The starting design was a 119-residue nanobody that sat against a helix and nearby loops of an N-acetyltransferase domain-containing protein from Microbulbifer thermotolerans, using framework residues as well as its CDRs.

Target: MQVFTYGAGMIRPAVPSDFQRLQALWLRTLVDAHPSIPQQVWQGKLSNFGHCLQTADLCLVYTANGKQTAEGFALITGTDQLEYLCVSPAFTKRGAGSELMRCAKRGRPQLLMTVLEENLNGRYFLQQQDFKETGRQPCAVSGQAEILMRYRPKLKAA

Starting nanobody: QVQLVESGGGLVQAGGSLRLSCGASGTGTELMALGWYRQASGKQRELVASIAGATMWGYADSVKGRFTISRDNAKNTVYLQMNSLKPEDTAVYYCKAVIPQLKYTPSYWGQGTQVTVSS

A model of the two together, with the target as the first chain:
Amino acid sequence: MQVFTYGAGMIRPAVPSDFQRLQALWLRTLVDAHPSIPQQVWQGKLSNFGHCLQTADLCLVYTANGKQTAEGFALITGTDQLEYLCVSPAFTKRGAGSELMRCAKRGRPQLLMTVLEENLNGRYFLQQQDFKETGRQPCAVSGQAEILMRYRPKLKAA
Amino acid sequence: QVQLVESGGGLVQAGGSLRLSCGASGTGTELMALGWYRQASGKQRELVASIAGATMWGYADSVKGRFTISRDNAKNTVYLQMNSLKPEDTAVYYCKAVIPQLKYTPSYWGQGTQVTVSS
């Protein structure tokens, strides 16, 4: 048993049979993270999320050991845009977010993600994952700022 | 088992001041990211002030220059100083804190404290 797999989870690529579950995770977690944005706004964006799933460069799924049900995912578009990282509340205690992020970082010279100012958990998580703020811009959906964050791997000593 | 408790709300006339406090109990763990949110009747809950780490501060435009968020790590407490209060500031004020655990980083809401600003 590996220590970094505490909580007995696995990471795999998403398949089409996951997509309905991923939409549910996406909706639940985004609603919870964004108290200023009504659930109906997110529900109105489900078709856009579905398009992101179909055109993703990579979509990784976290499952409990021996299970097929997705309990978290990370979705990357455009080679370096981390569009979403969502984890079921029941599995946040198991390190699923950090495992998804570790896999998302693999082999990439950078990752870019935006996080809304009100999403304290997301802001703290990205800081702990070595993302740095590179700028802010107005959010079209709400009056709060979008925070632009960038991860770059640390240079190794020669 | 972590509990956040807000205090310091009440009734105040326009132009007055209040200081809200948010304390954490149950773990003794440092509050790593904190925000004050407010919810007026019939409205969505909105962020008014936040601290994320040492350098990521933020205020809603509607409160800039009037509200100040601060923290006292020794008391494990976060404050919201609210000056020049307006009737539009009337709301239930909630604190939200990110409190790291060994393998994960949960967040918690307080129960809220009512602020009422009379004209």
């Amino acid at each position: 048993m590996q220590v970094f797999t505490y909580g007995a989870g696995m990471i795999r690529p998403a398949v089409p049979s996951d997509f309905q579950r991923l939409q549910a995770l996406w909706l639940r977690t985004l609603v919870d993270a964004h108290p200023s944005i009504p659930q109906q706004v997110w529900q109105g964006k489900l078709s856009n999320f579905g398009h992101c799933l179909q055109t993703a460069d990579l979509c990784l799924v976290y499952t409990a050991n021996g299970k097929q049900t997705a309990e978290g995912f990370a979705l990357i578009t455009g080679t370096d845009q981390l569009e979403y990282l969502c984890v079921s509340p029941a599995f946040t205690k198991r390190g699923a977010g950090s495992e998804l992020m570790r896999c998302a970082k693999r082999g990439r010279p950078q990752l870019l993600m935006t996080v809304l100012e009100e999403n304290l958990n997301g802001r703290y998580f990205l800081q702990q994952q070595d993302f740095k703020e590179t700028g802010r811009q107005p959010c079209a959906v709400s009056g709060q700022a979008e925070i632009l964050m960038r991860y770059r791997p640390k240079l190794k000593a020669a | 088992q972590v509990q956040l408790v807000e205090s310091g709300g009440g009734l105040v006339q326009a132009g007055g001041s209040l200081r809200l406090s948010c304390g954490a109990s149950g773990t003794g763990t440092e509050l790593m990211a904190l925000g004050w949110y407010r919810q007026a009747s019939g409205k969505q809950r909105e962020l008014v002030a936040s601290i994320a780490g040492a350098t990521m501060w933020g205020y809603a435009d509607s409160v800039k220059g009037r509200f100040t968020i601060s923290r006292d790590n020794a008391k494990n407490t976060v404050y919201l100083q609210m000056n020049s209060l307006k009737p539009e500031d009337t709301a239930v004020y909630y604190c939200k804190a990110v409190i790291p655990q060994l393998k994960y980083t949960p967040s918690y809401w307080g129960q809220g404290t009512q602020v009422t600003v009379s004209s």

Numbering is sequential along each chain, not by antibody scheme. CDR3 lay over target Leu120, Asn121 and Tyr124, CDR2 met target Arg123, and the framework rested on the target loops around Pro35 and Glu118. All structures and binding changes here were computed, not measured. Each trial was compared with the baseline, the best design up to that point.

Trial 1 changed methionine 32 to valine and glycine 35 to phenylalanine in CDR1. Met32 had leaned on target Tyr124, and Gly35 had grazed target Leu120. The baseline was by far the better predicted binder. No reliable pose emerged, and neither mutation could be blamed alone.

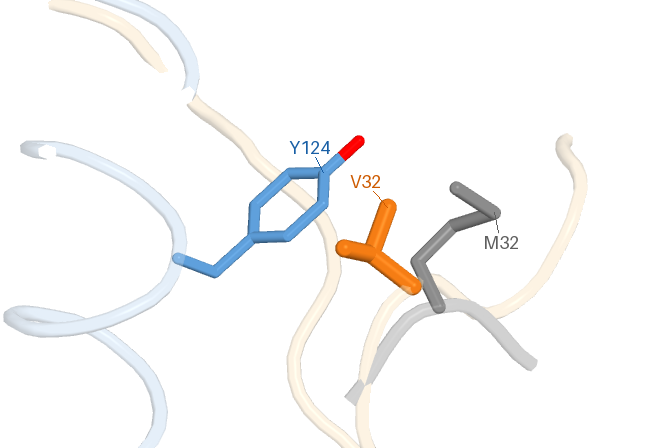
Methionine 32 to valine, overlaid on the baseline pose by target Tyr124, with the old side chain gray, the new one orange and the target blue. Throughout, dashed lines are the polar contacts of just the one model drawn; the description keeps to bonds found in a majority of the models.

Trial 2 changed serine 50 to lysine in CDR2, where the serine had hydrogen-bonded to target Arg123. The mutant was expected to bind far less avidly. It could not be placed with confidence, perhaps because a long, positive side chain made a poor partner for arginine.

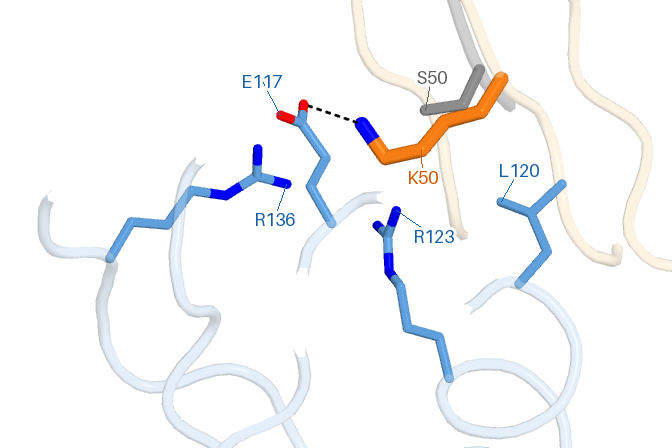
Serine 50 to lysine, with target Glu117, Leu120, Arg123 and Arg136.

Trial 3 combined glycine 35 to lysine, beside target Leu120, with serine 107 to tyrosine in CDR3, where the serine had hydrogen-bonded to target Asn121. Predicted binding strength shrank sharply. There was no dependable pose, though crowding at either site was plausible.

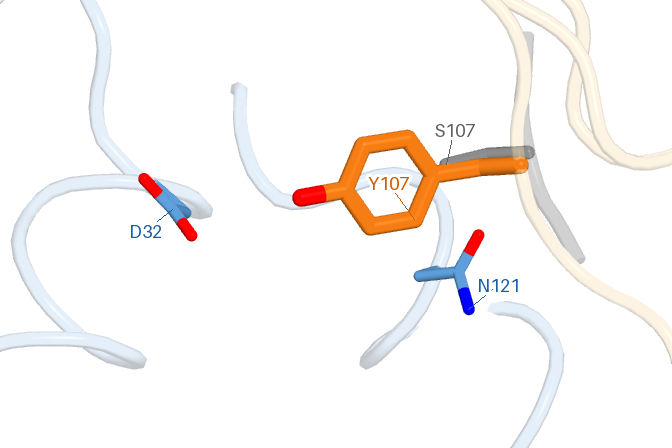
Serine 107 to tyrosine, overlaid on the baseline pose by target Asp32 and Asn121.

Trial 4 changed tryptophan 57 to aspartate in CDR2 and proline 100 to phenylalanine in CDR3. Trp57 had brushed target Arg136, and Pro100 had rested on target Tyr124. Predicted affinity was about the same, and the baseline stayed. Neither new residue made a steady contact, and several others disappeared, including binder Thr105's backbone hydrogen bond to target Asn121. The contacts did not explain why this cost so little.

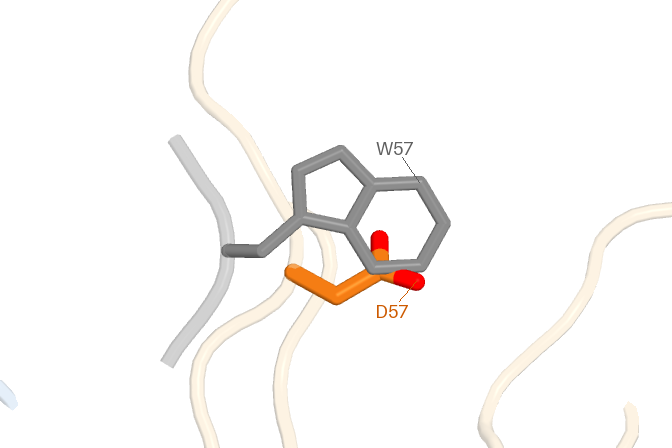
Tryptophan 57 to aspartate, with no target residue near enough to draw.

Trial 5 changed glycine 58 to aspartate, at a CDR2 position just within reach of target Glu117. The variant was modelled as a severely compromised binder. Asp58 formed salt bridges with target Arg123 and Arg136 but sat close to the negative Glu117, and binder Met56 lost its backbone hydrogen bond to Arg123. Repulsion and local rearrangement may have outweighed the new bridges.

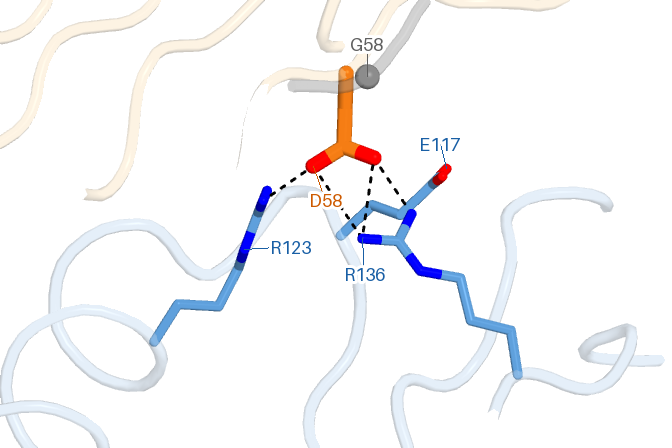
Glycine 58 to aspartate, with target Glu117, Arg123 and Arg136.

Trial 6 changed serine 50 to glycine, removing the hydroxyl that had bonded to target Arg123. The predicted hold loosened greatly, leaving no trustworthy pose. Since both a longer and a shorter replacement fared badly, the serine's hydrogen bond probably mattered in itself.

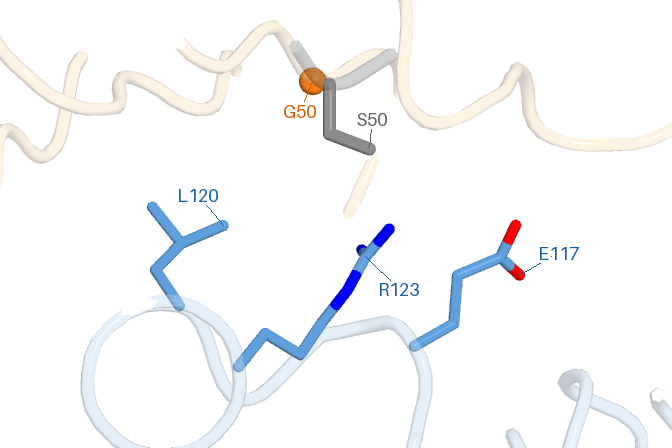
Serine 50 to glycine, with target Glu117, Leu120 and Arg123.

Trial 7 paired glycine 35 to leucine, next to target Leu120, with tyrosine 104 to glutamine in CDR3, where the ring had lain against target Thr92 and Lys93. Of the two designs, the baseline was predicted to bind much better. The variant's placement was uncertain, and either the added bulk or the missing ring could have been responsible.

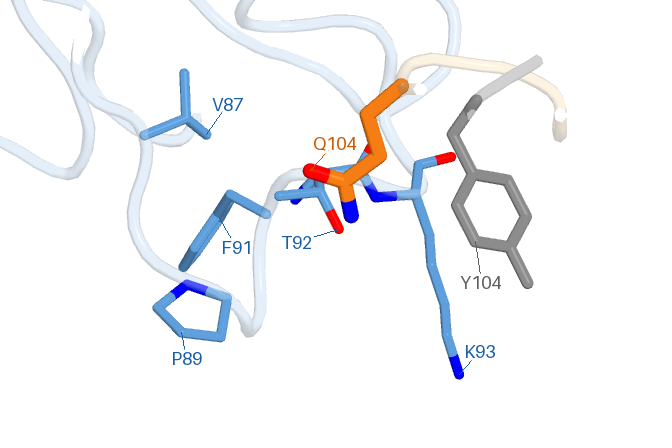
Tyrosine 104 to glutamine, overlaid on the baseline pose by target Phe91, Thr92 and Lys93.

Trial 8 changed serine 107 to lysine, replacing a hydrogen-bond partner of target Asn121. Much less avid binding was expected of this mutant. No convincing complex formed in the model, which suggested that the site needed a short polar side chain.

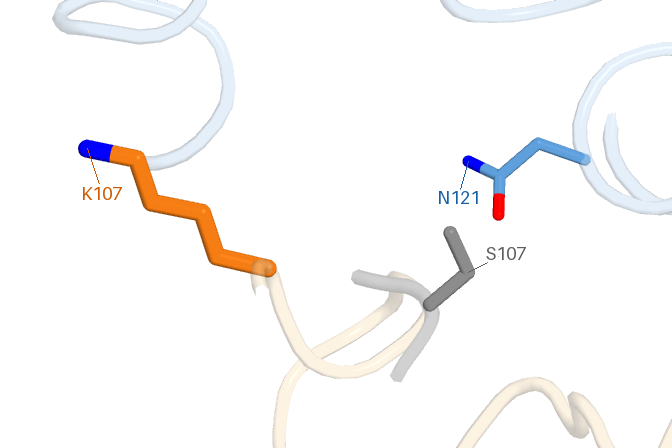
Serine 107 to lysine, overlaid on the baseline pose by target Asn121.

Trial 9 changed glycine 58 to asparagine and serine 107 to methionine. The old residues had skimmed target Glu117 and bonded to target Asn121, respectively. Computed binding strength fell steeply, and the pose was unresolved. Both replacements were neutral, so size may have been the problem at one or both sites.

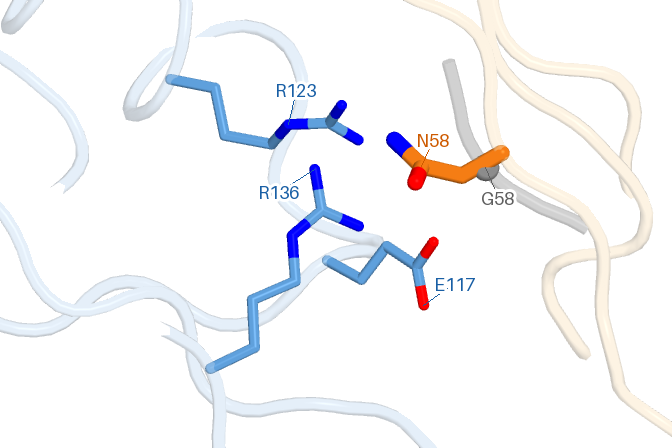
Glycine 58 to asparagine, overlaid on the baseline pose by target Glu117, Arg123 and Arg136.

Trial 10 changed threonine 105 to methionine in CDR3. The threonine had touched target Tyr124 and made a backbone hydrogen bond to target Asn121. Predicted affinity improved, and the variant became the baseline. Met105 kept both interactions and also reached target Phe125, so its longer, nonpolar side chain probably buried more aromatic surface.

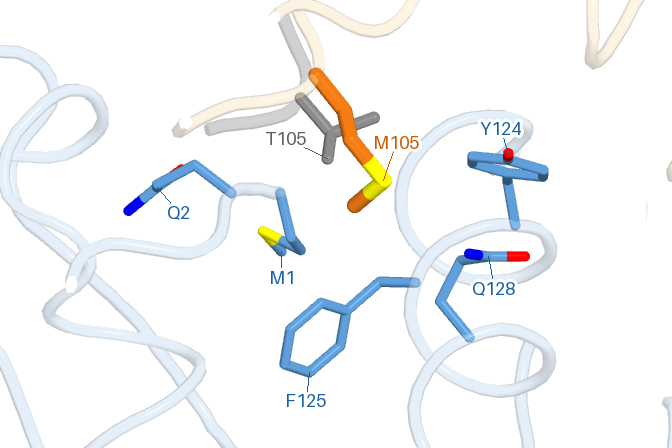
Threonine 105 to methionine, with target Tyr124, Phe125 and Gln128.

Trial 11 changed leucine 34 to tyrosine in CDR1, where the leucine had made only glancing contact with target Leu120. The variant behaved as a weaker binder in the prediction. Tyr34 engaged Leu120 no better. Binder Arg45 gained contact with target Pro35, but binder Ala52 and Met56 lost their packing against target Arg123 and Met149, respectively. The larger ring may have nudged CDR2.

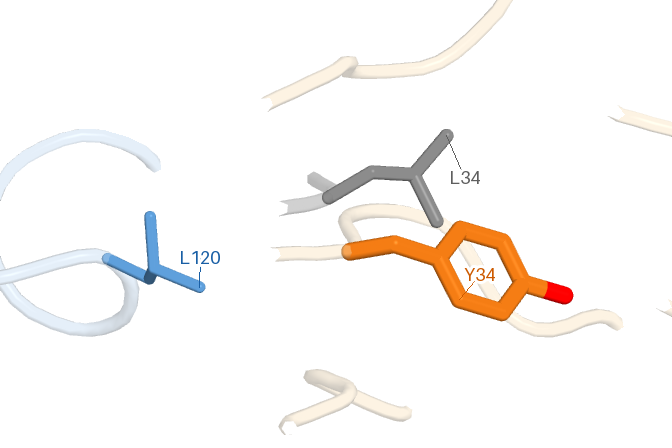
Leucine 34 to tyrosine, with target Leu120.

Trial 12 combined glycine 35 to lysine, near target Leu120, with tyrosine 104 to proline, replacing a ring that lay on target Lys93. The modelled grip loosened drastically, and no credible pose remained. Lysine may have crowded the interface, or proline may have distorted CDR3.

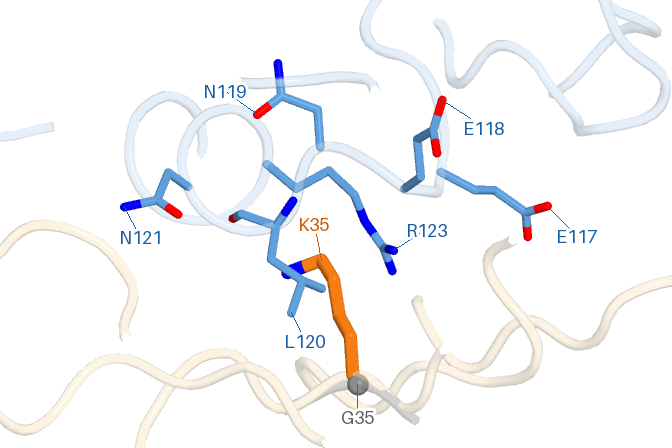
Glycine 35 to lysine, overlaid on the baseline pose by target Glu118, Leu120 and Arg123.

Trial 13 changed alanine 52 to phenylalanine in CDR2 and methionine 105 to phenylalanine. Ala52 had touched target Arg123 and made a backbone hydrogen bond to target Gln127, while Met105 had engaged target Asn121, Tyr124 and Phe125. The variant was the better predicted binder, and both mutations entered the baseline.

Phe52 spread across target Leu120, Arg123 and Tyr124. Phe105 kept the backbone bond to target Asn121 and lay against target Tyr124 and Gln128. Meanwhile, binder Met32 lost contact with target Tyr124, as did binder Met56 with target Arg123. Broader coverage of the helix probably outweighed these losses, though neither ring could be credited alone.

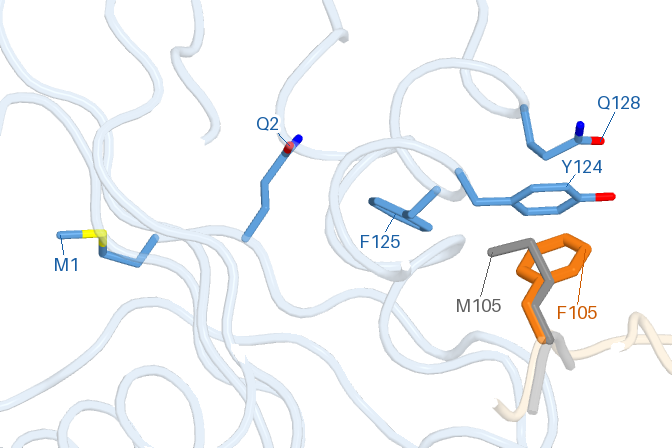
Methionine 105 to phenylalanine, with target Tyr124, Phe125 and Gln128.

Trial 14 changed proline 106 to glutamate in CDR3, where the proline had scarcely met target Asn121. The mutant was expected to bind about as well as the baseline and was not kept. Glu106 formed a salt bridge with target Lys93, and binder Gln44 gained a hydrogen bond to the backbone of target Pro35. Losses elsewhere in CDR3, including Phe105's backbone bond to target Asn121, may have cancelled the gains.

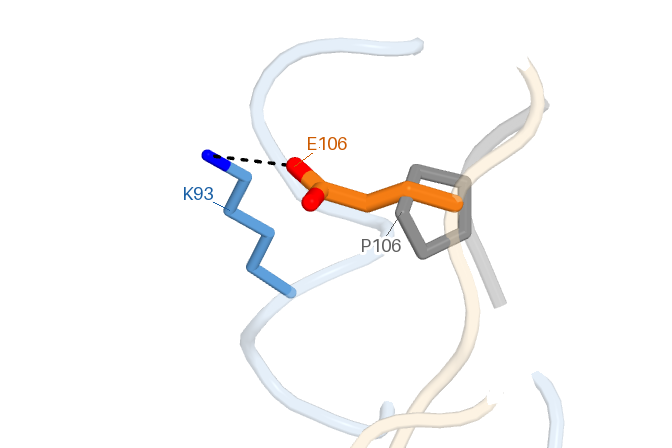
Proline 106 to glutamate, with target Lys93.

Trial 15 changed phenylalanine 52 to tryptophan and phenylalanine 105 to threonine. Both rings had touched target Tyr124, the first also covering Leu120 and Arg123 and the second Gln128. Predicted binding strength dropped heavily. Trp52 kept the same partners and added a hydrogen bond to target Gln127, but Thr105 did not reach target Gln128, and binder Lys96 came off target Leu120. The cause could have been excess bulk at 52, reduced packing at 105, or both.

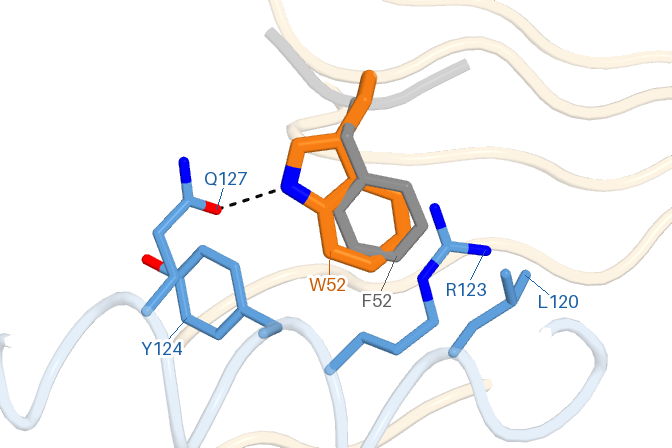
Phenylalanine 52 to tryptophan, with target Leu120, Arg123, Tyr124 and Gln127.

The best design came from trial 13 and carried two net mutations, alanine 52 to phenylalanine and threonine 105 to phenylalanine. It had a confidently modelled interface and was predicted to bind far better than the start.

Final nanobody: QVQLVESGGGLVQAGGSLRLSCGASGTGTELMALGWYRQASGKQRELVASIFGATMWGYADSVKGRFTISRDNAKNTVYLQMNSLKPEDTAVYYCKAVIPQLKYFPSYWGQGTQVTVSS

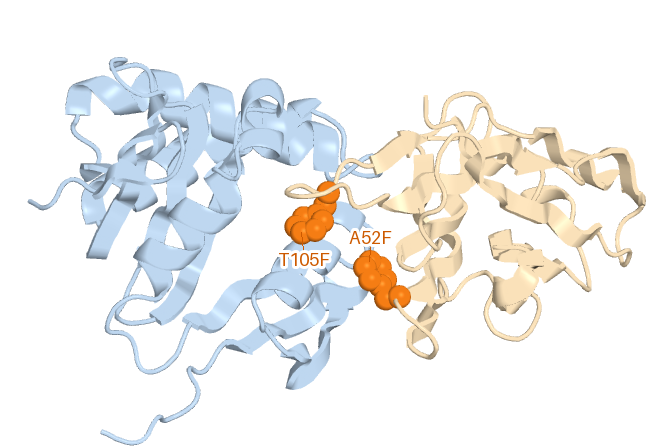
The final complex, with the target pale blue, the binder pale orange and the side chains changed from the start as orange spheres.

Overall, the predictions favored nonpolar packing along the target helix from Leu120 to Gln128. On the binder, that meant phenylalanines together at 52 and 105, supported by Ala33, Lys96, Val98 and Pro100. They also favored keeping the small hydrogen-bonding Ser50 and Ser107, opposite target Arg123 and Asn121. Binder Tyr37, Gln44, Arg45, Leu47 and Trp109 held the neighboring target loops and were never varied.

The binder changes to avoid were replacing either serine, tyrosine at 34, aspartate at 58, and tryptophan at 52 paired with threonine at 105. Gly35 and Tyr104 also looked safest left alone, although they were only changed in double mutants. Neither variant that added salt bridges improved predicted binding.